The target is the alanine, arginine and proline rich protein of Nocardia: MSLAVRGACARNAPRSSPTAQGFAEKAVRLVLEVADRRRPVDQLRAVAEPMVLAAIRTMLTQNLVPGSGLGSATLTRVRVTPDDAGAAEVFACYQRGPRTLALAGRVEFAKDRWRLVALRLF

The starting antibody Fv, with each chain numbered sequentially and its residues prefixed H: (heavy) or L: (light) to distinguish them from the target's: VH: EVQLVQSGAEVKKPGASVKVSCKASGYNFTDKEMHWVRQAPGQGLEWIGGIIPVMGIPIYRRKFQGRVTMTADTSTSTVYMELSSLRSEDTAVYYCARSRFFTLYYWGQGTLVTVSS VL: DVQVTQSPSSLSASVGDRVTITCRSSQSLIFLLYKNGLSWYLHKPGKAPQLLIYEVSKRASGVPDRFSGSGSGTDFTLTISSLQPEDFATYYCMQVTRSSYTFGQGTKVEIK

Predicted starting complex, target first:
């Protein structure tokens, strides 16, 4: 049993802007469902910049999704840290089978909506 | 004010391990990725790996996979990098750096690790 | 593996010169970032590296406007419009990929 799994991802999420937090939770969940091939990648167009969508498409076509083969991702925690007006860092934990994995990203508010503008899956 | 203060210089023999610490202050320690970068004499900068302290999940450069362990202690706002099976080519200055939006924005002062027979 | 190559490896210049350093990636695949995840750092012996440019062209806080970055795809450039005495250092680009941060080999800028 990994101590990092229980200690790192069990923390309560810090408080953040409700709109940024709510968007980030929905966007991360959608990303993970797409990474699991449970949703078409084009559904990310609603939440992600084209560059992010293209990166995820590449990961799927080249079988580069972390922990693929260990089962579907279960999102356990999302933490949003505002950085400046209209931007925030996003960190998330998710589980695939016995493995705890992480996601890092950035969301920005522009043109009357939030968008996922950067993403790394670990 | 963001500060990253690293542990002092180390001298090790080949085959040993070294554990370098990086104590953070001036920001919410758990919110940001912490990375380790080294520079061997006469060489460029080399990324070793990183960790998000609140997640406790590291990612390592493939070259170091199996020899490096990165951990975080949130109660002391400190990250650690342990490198095992040391070789003379591991002699380097080791830096911790905090990322912001995928760039290494704040750096520690560096820790010299010397591996010699 | 992504390789990042800087050019030149070293150069000699005088105060007031315009200096151009290039950074080229062996692959253009960028898995994770909105734009190219490329940044530039200055490093002097005995000191920690210092961020100059992030997200290809954005200057970090406190960085003088004589430093500029540009580029796209696989090719990126750092320009120092008028070299100052404090600018003699080694410069590194760094590219972020899905699984790694990869530095170029560095460009040493020396006084002529």

All structures and outcomes here come from a model's prediction of the interface, not from measurement.

Q: H:S99 has no steady partner, L:Y34 grazes V117 and A118, and L:R98 rests on M59 and L64. What do H:S99E, L:Y34L and L:R98G do?

A: The modelled interaction gets weaker, so the start remains the parent sequence, the running best on which variants are built. The model cannot place this variant reliably, leaving the cause unclear.

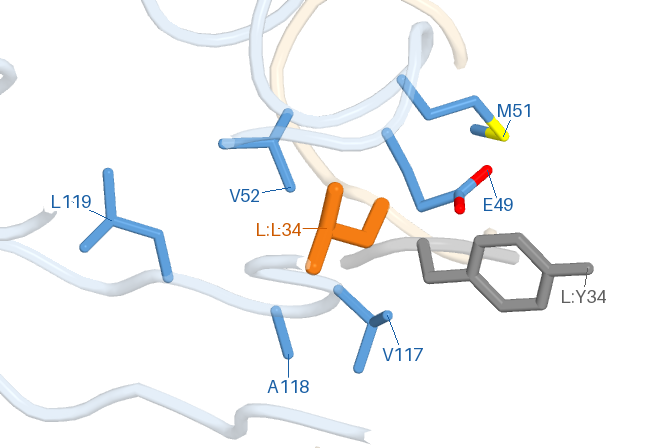
L:Y34L near V117 and A118, with the old side chain gray, the new one orange and target residues blue. Each close-up shows one of several predicted models, with close polar atoms joined by dashes; the description keeps to bonds found in a majority of the models.

Q: H:T30 hydrogen-bonds to R79, H:K32 forms a salt bridge with E89, and L:L33 brushes V117 through L119. How do H:T30W, H:K32L and L:L33I fare?

A: This variant is less likely to bind, by the model, and is dropped. Lost polar bonds may contribute, but its pose is too uncertain to tell.

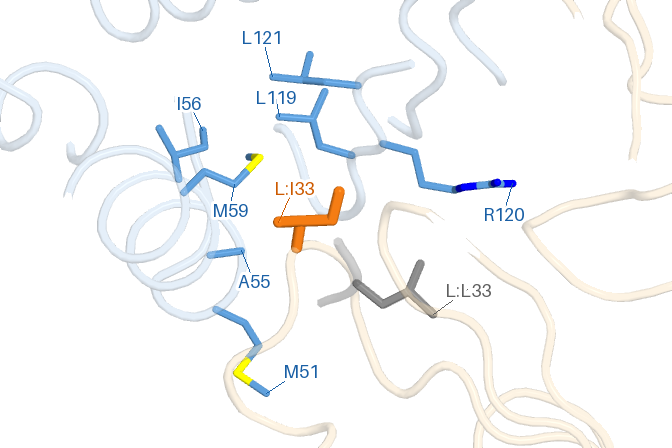
L:L33I near M51 and L119, laid onto the earlier design's pose.

Q: L:N36 makes no lasting target contact. What about L:N36T?

A: The prediction hardly moves, and the parent sequence stays. Threonine finds no steady partner either.

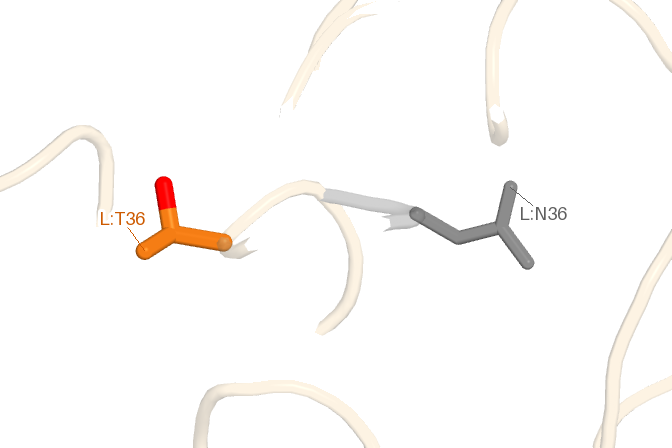
L:N36T, with the old binder laid onto the new pose and no target residue close enough to draw.

Q: H:F102 lies against A104, A118 and R120, L:F31 meets T58, and L:L32 skims A55. What follows from H:F102L, L:F31V and L:L32I?

A: Binding becomes less likely, by the model, and none is kept. No dependable structure emerges to explain why.

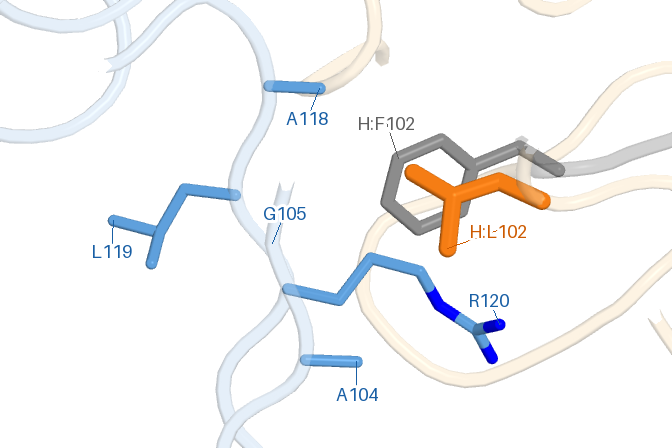
H:F102L near A104, A118 and R120.

Q: H:M55 sits on the strand residues F91, A92 and C93. What does H:M55F do?

A: The modelled interaction gets much stronger, and this becomes the parent sequence. Phenylalanine keeps those partners and adds R77. A flat, rigid ring probably covers this largely nonpolar patch better than flexible methionine.

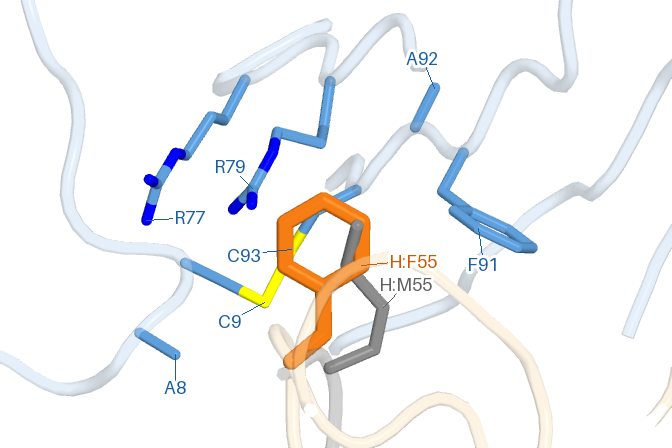
H:M55F near R77, F91, A92 and C93.

Q: H:K32 now pairs with D83 and E89, while L:I30 and L:R98 lightly touch the helix around A55 and T58. What about H:K32Y, L:I30L and L:R98I?

A: The variant is more likely to bind, by the model, and all three carry forward. L:I98 settles against A55, T58 and M59 and makes a backbone hydrogen bond with R120, as L:L30 does with T58. H:Y32 gives up the salt bridges. Isoleucine may suit the helix's nonpolar face better than arginine, though its share is not isolated.

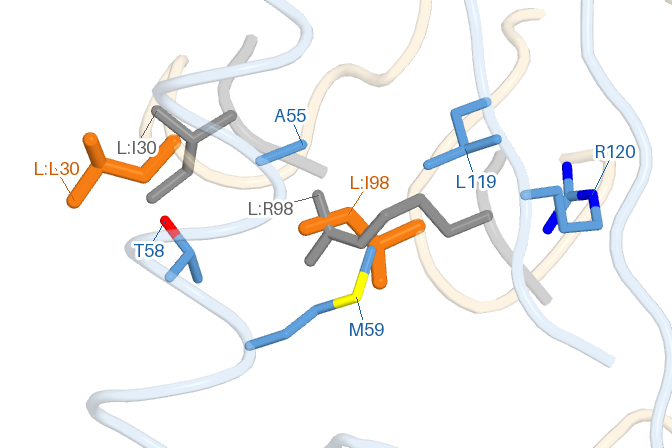
L:R98I and L:I30L near A55, T58, M59 and R120.

Q: L:L33 contacts L119 and R120, L:Y34 contacts V117 and A118, and L:Y101 leans on R120. How do L:L33T, L:Y34I and L:Y101L compare?

A: The modelled interaction is about the same, so none is adopted. L:I34 keeps A118 and L:L101 keeps R120, while L:T33 only grazes M51. A salt bridge gained between H:E33 and R120 may offset the losses.

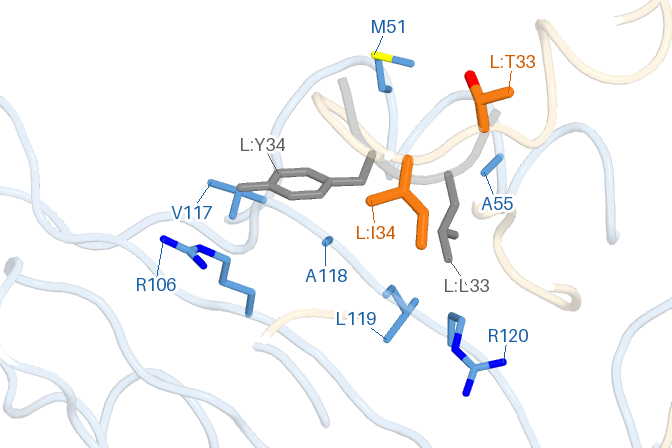
L:Y34I and L:L33T near M51, A118 and L119.

Q: H:R100 forms a salt bridge with D83, and L:L33 lies against L119 and R120. What comes of H:R100K with L:L33V?

A: The modelled interaction strengthens, and both enter the parent sequence. Lysine keeps the bridge and valine keeps L119, while R120 gains contacts with H:E33 and H:F102. Shorter valine may leave R120 room to meet the heavy chain, but either replacement could be responsible.

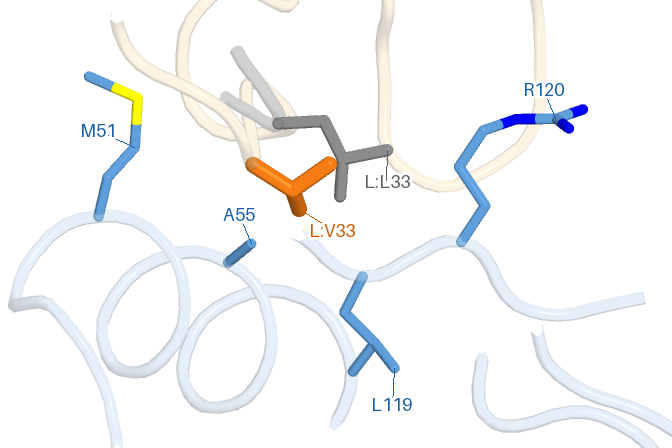
L:L33V near L119 and R120.

Q: H:K100 pairs with D83, L:Y34 hydrogen-bonds to R106 and covers V117 and A118, and L:K35 touches M51. What do H:K100R, L:Y34V and L:K35P bring?

A: By the model, binding is less likely, and the variant is set aside. The D83 and M51 contacts survive, but L:V34 has no steady partner and L:F31 leaves T58 and L64. Proline might be distorting this light-chain loop.

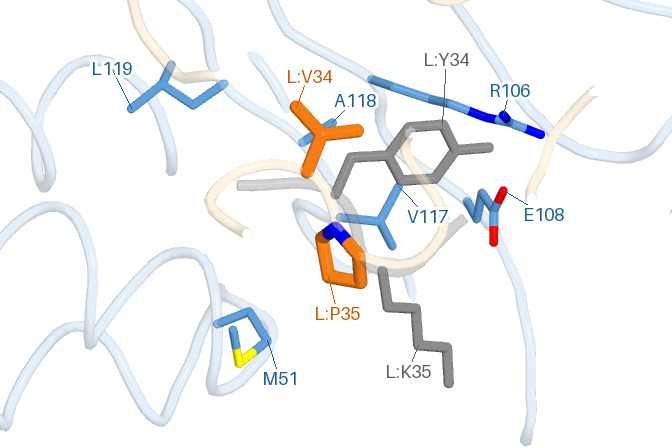
L:Y34V and L:K35P near M51, R106 and V117.

Q: Beside the bridge from H:K100 to D83, H:F101 spans D83, A87 through E89, and R106. What happens with H:K100H and H:F101N?

A: Predicted binding holds level, and the parent sequence stands. Histidine hydrogen-bonds to D83, while asparagine retains a backbone hydrogen bond with E89 and bonds to R106. These polar contacts may make up for the missing ring.

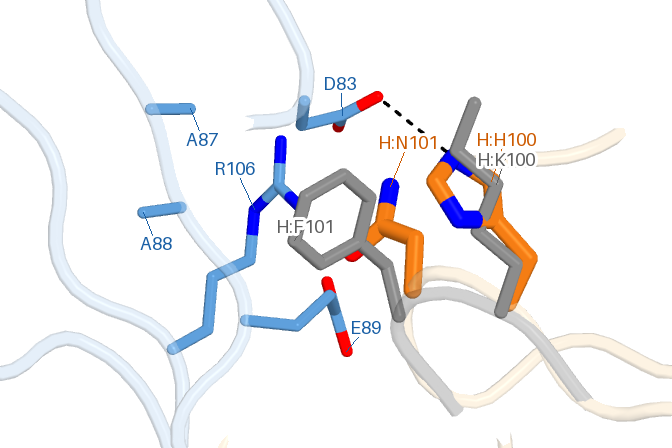
H:F101N and H:K100H near D83, E89 and R106.

Q: H:F102 covers A104, G105, A118 and R120, and L:I98 meets M59 and L121. What about H:F102S and L:I98W?

A: The variant is about as likely to bind, by the model, and is not kept. Serine only brushes R120, while tryptophan contacts M59 and L64 and preserves a backbone hydrogen bond with L121. A loss and a gain may cancel, or both replacements may be neutral.

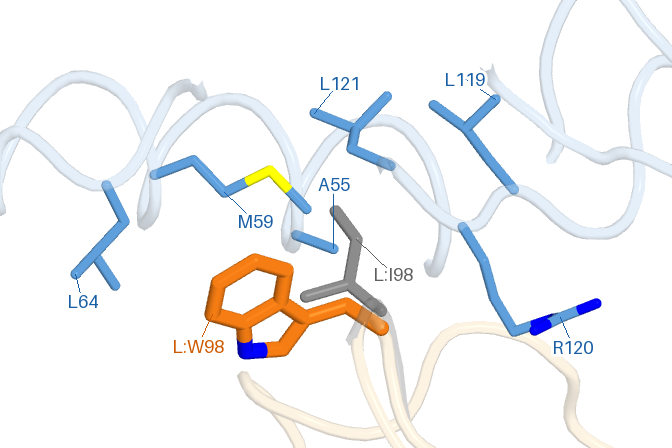
L:I98W near M59, L64 and L121.

Q: L:Y34 engages R106, V117 and A118. What does L:Y34V do alone?

A: Little changes in the predicted interaction, and tyrosine stays. Valine holds only A118, so the bond to R106 seems dispensable. The earlier setback involving L:Y34V therefore probably arises from L:K35P, H:K100R or the combination.

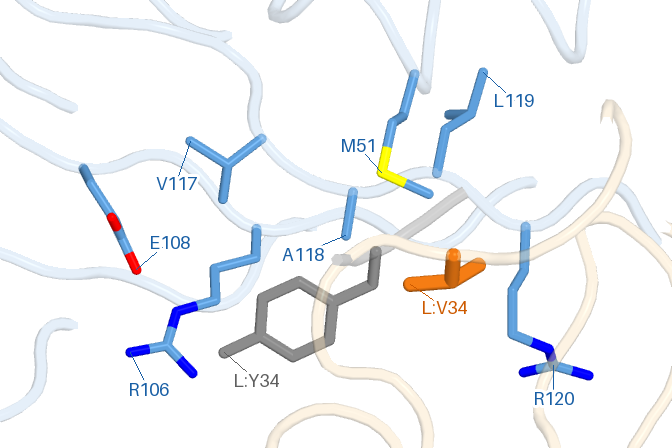
L:Y34V near R106, V117 and A118.

Q: H:Y32 skims T81, E89 and F91, and L:V33 rests on L119. How do H:Y32M and L:V33L fare?

A: They weaken the modelled interaction and are discarded. Methionine just reaches F91, leucine trades L119 for glancing contact with M51 and V117, and H:T30 loses its bond to R79. Either loop may be seated less well.

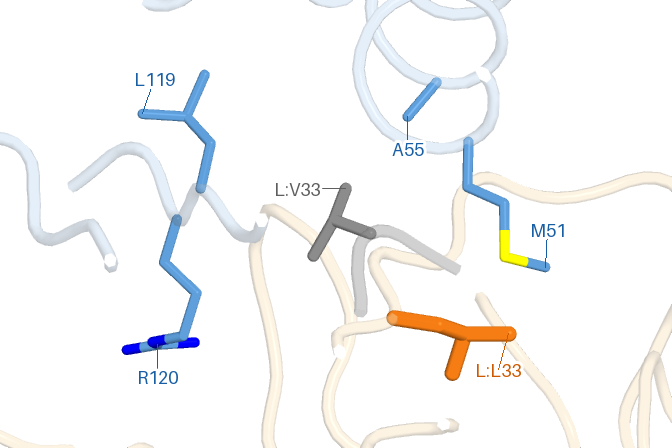
L:V33L near M51, L119 and R120.

Q: H:D31 forms a salt bridge with R79 and touches T81. What does H:D31S change?

A: The model sees no clear difference, so aspartate remains. Serine keeps T81 without the bridge, suggesting that this charge pair adds little.

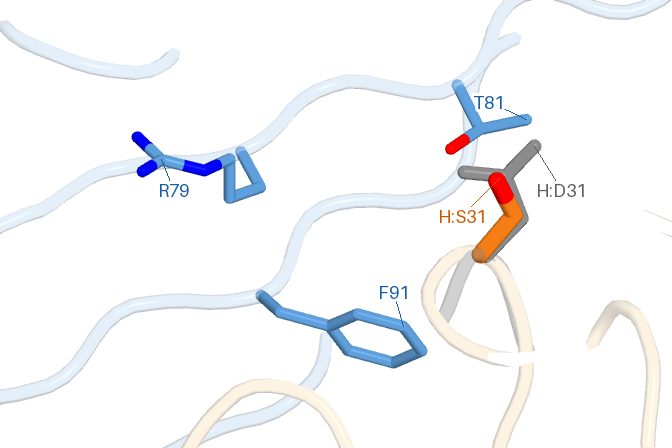
H:D31S near R79, T81 and F91.

Q: L:T97 has only faint contact with R120. What about L:T97S?

A: Predicted binding is essentially unchanged, and threonine is retained. Serine grazes R120 too, so the methyl group appears unimportant.

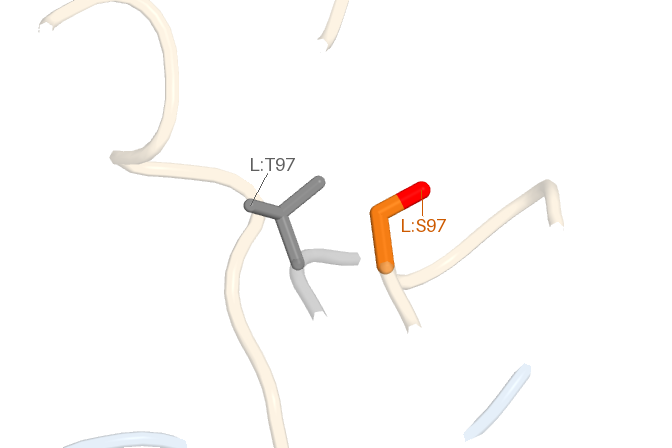
L:T97S, with no target residue close enough to draw.

Q: L:L30 brushes A54, A55 and T58, L:V33 meets L119, and L:I98 lies against M59 and L121. What results from L:L30S, L:V33L and L:I98N?

A: The modelled interaction gets weaker, and the parent sequence is kept. Serine skims the helix, leucine touches L119 and R120, and asparagine contacts M59 while hydrogen-bonding with R120 and L121. Polar side chains may suit this nonpolar surface poorly, or leucine may crowd R120, which loses contact with L:V96.

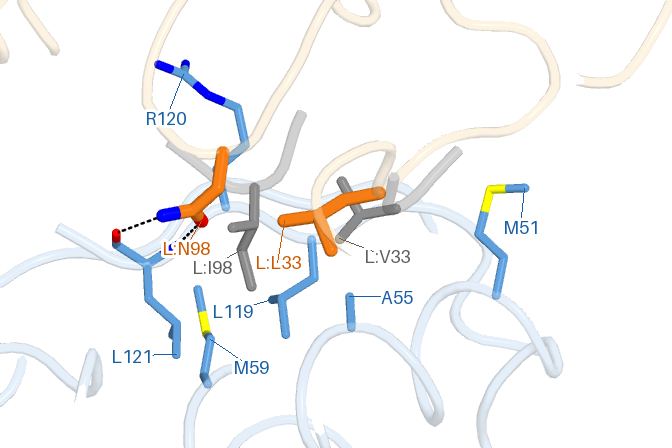
L:I98N and L:V33L near M59, L119, R120 and L121.

The best design of the series carries H:K32Y, H:M55F, H:R100K, L:I30L, L:L33V and L:R98I, and by the model is far more likely to bind than the start: VH: EVQLVQSGAEVKKPGASVKVSCKASGYNFTDYEMHWVRQAPGQGLEWIGGIIPVFGIPIYRRKFQGRVTMTADTSTSTVYMELSSLRSEDTAVYYCARSKFFTLYYWGQGTLVTVSS VL: DVQVTQSPSSLSASVGDRVTITCRSSQSLLFLVYKNGLSWYLHKPGKAPQLLIYEVSKRASGVPDRFSGSGSGTDFTLTISSLQPEDFATYYCMQVTISSYTFGQGTKVEIK

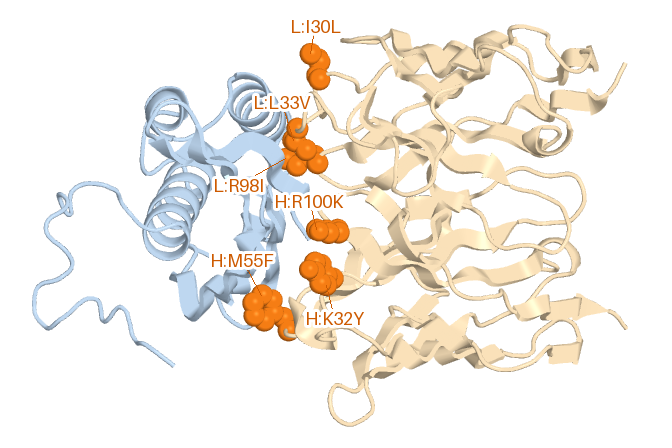
The final complex, with the target pale blue, the binder pale orange and side chains that differ from the start as orange spheres.

What, then, does this target want? The predictions most clearly favor an aromatic ring at H:55, against R77 and F91 through C93, with nonpolar H:I52, H:I57 and H:I59 covering the surface nearby. They also lean toward a hydrophobic residue at L:98 beside M59 and compact valine at L:33 on L119, though both rest on combined replacements.

In the confidently predicted final interface, H:K100 gives D83 a polar partner, H:F101 makes a backbone hydrogen bond with E89, and H:E33, H:F102 and L:Y101 surround R120. The model tolerates serine at H:31 or L:97, valine at L:34 and threonine at L:36. It disfavors variants carrying glycine or asparagine at L:98, proline at L:35 or a return to leucine at L:33, although none of these is tested alone.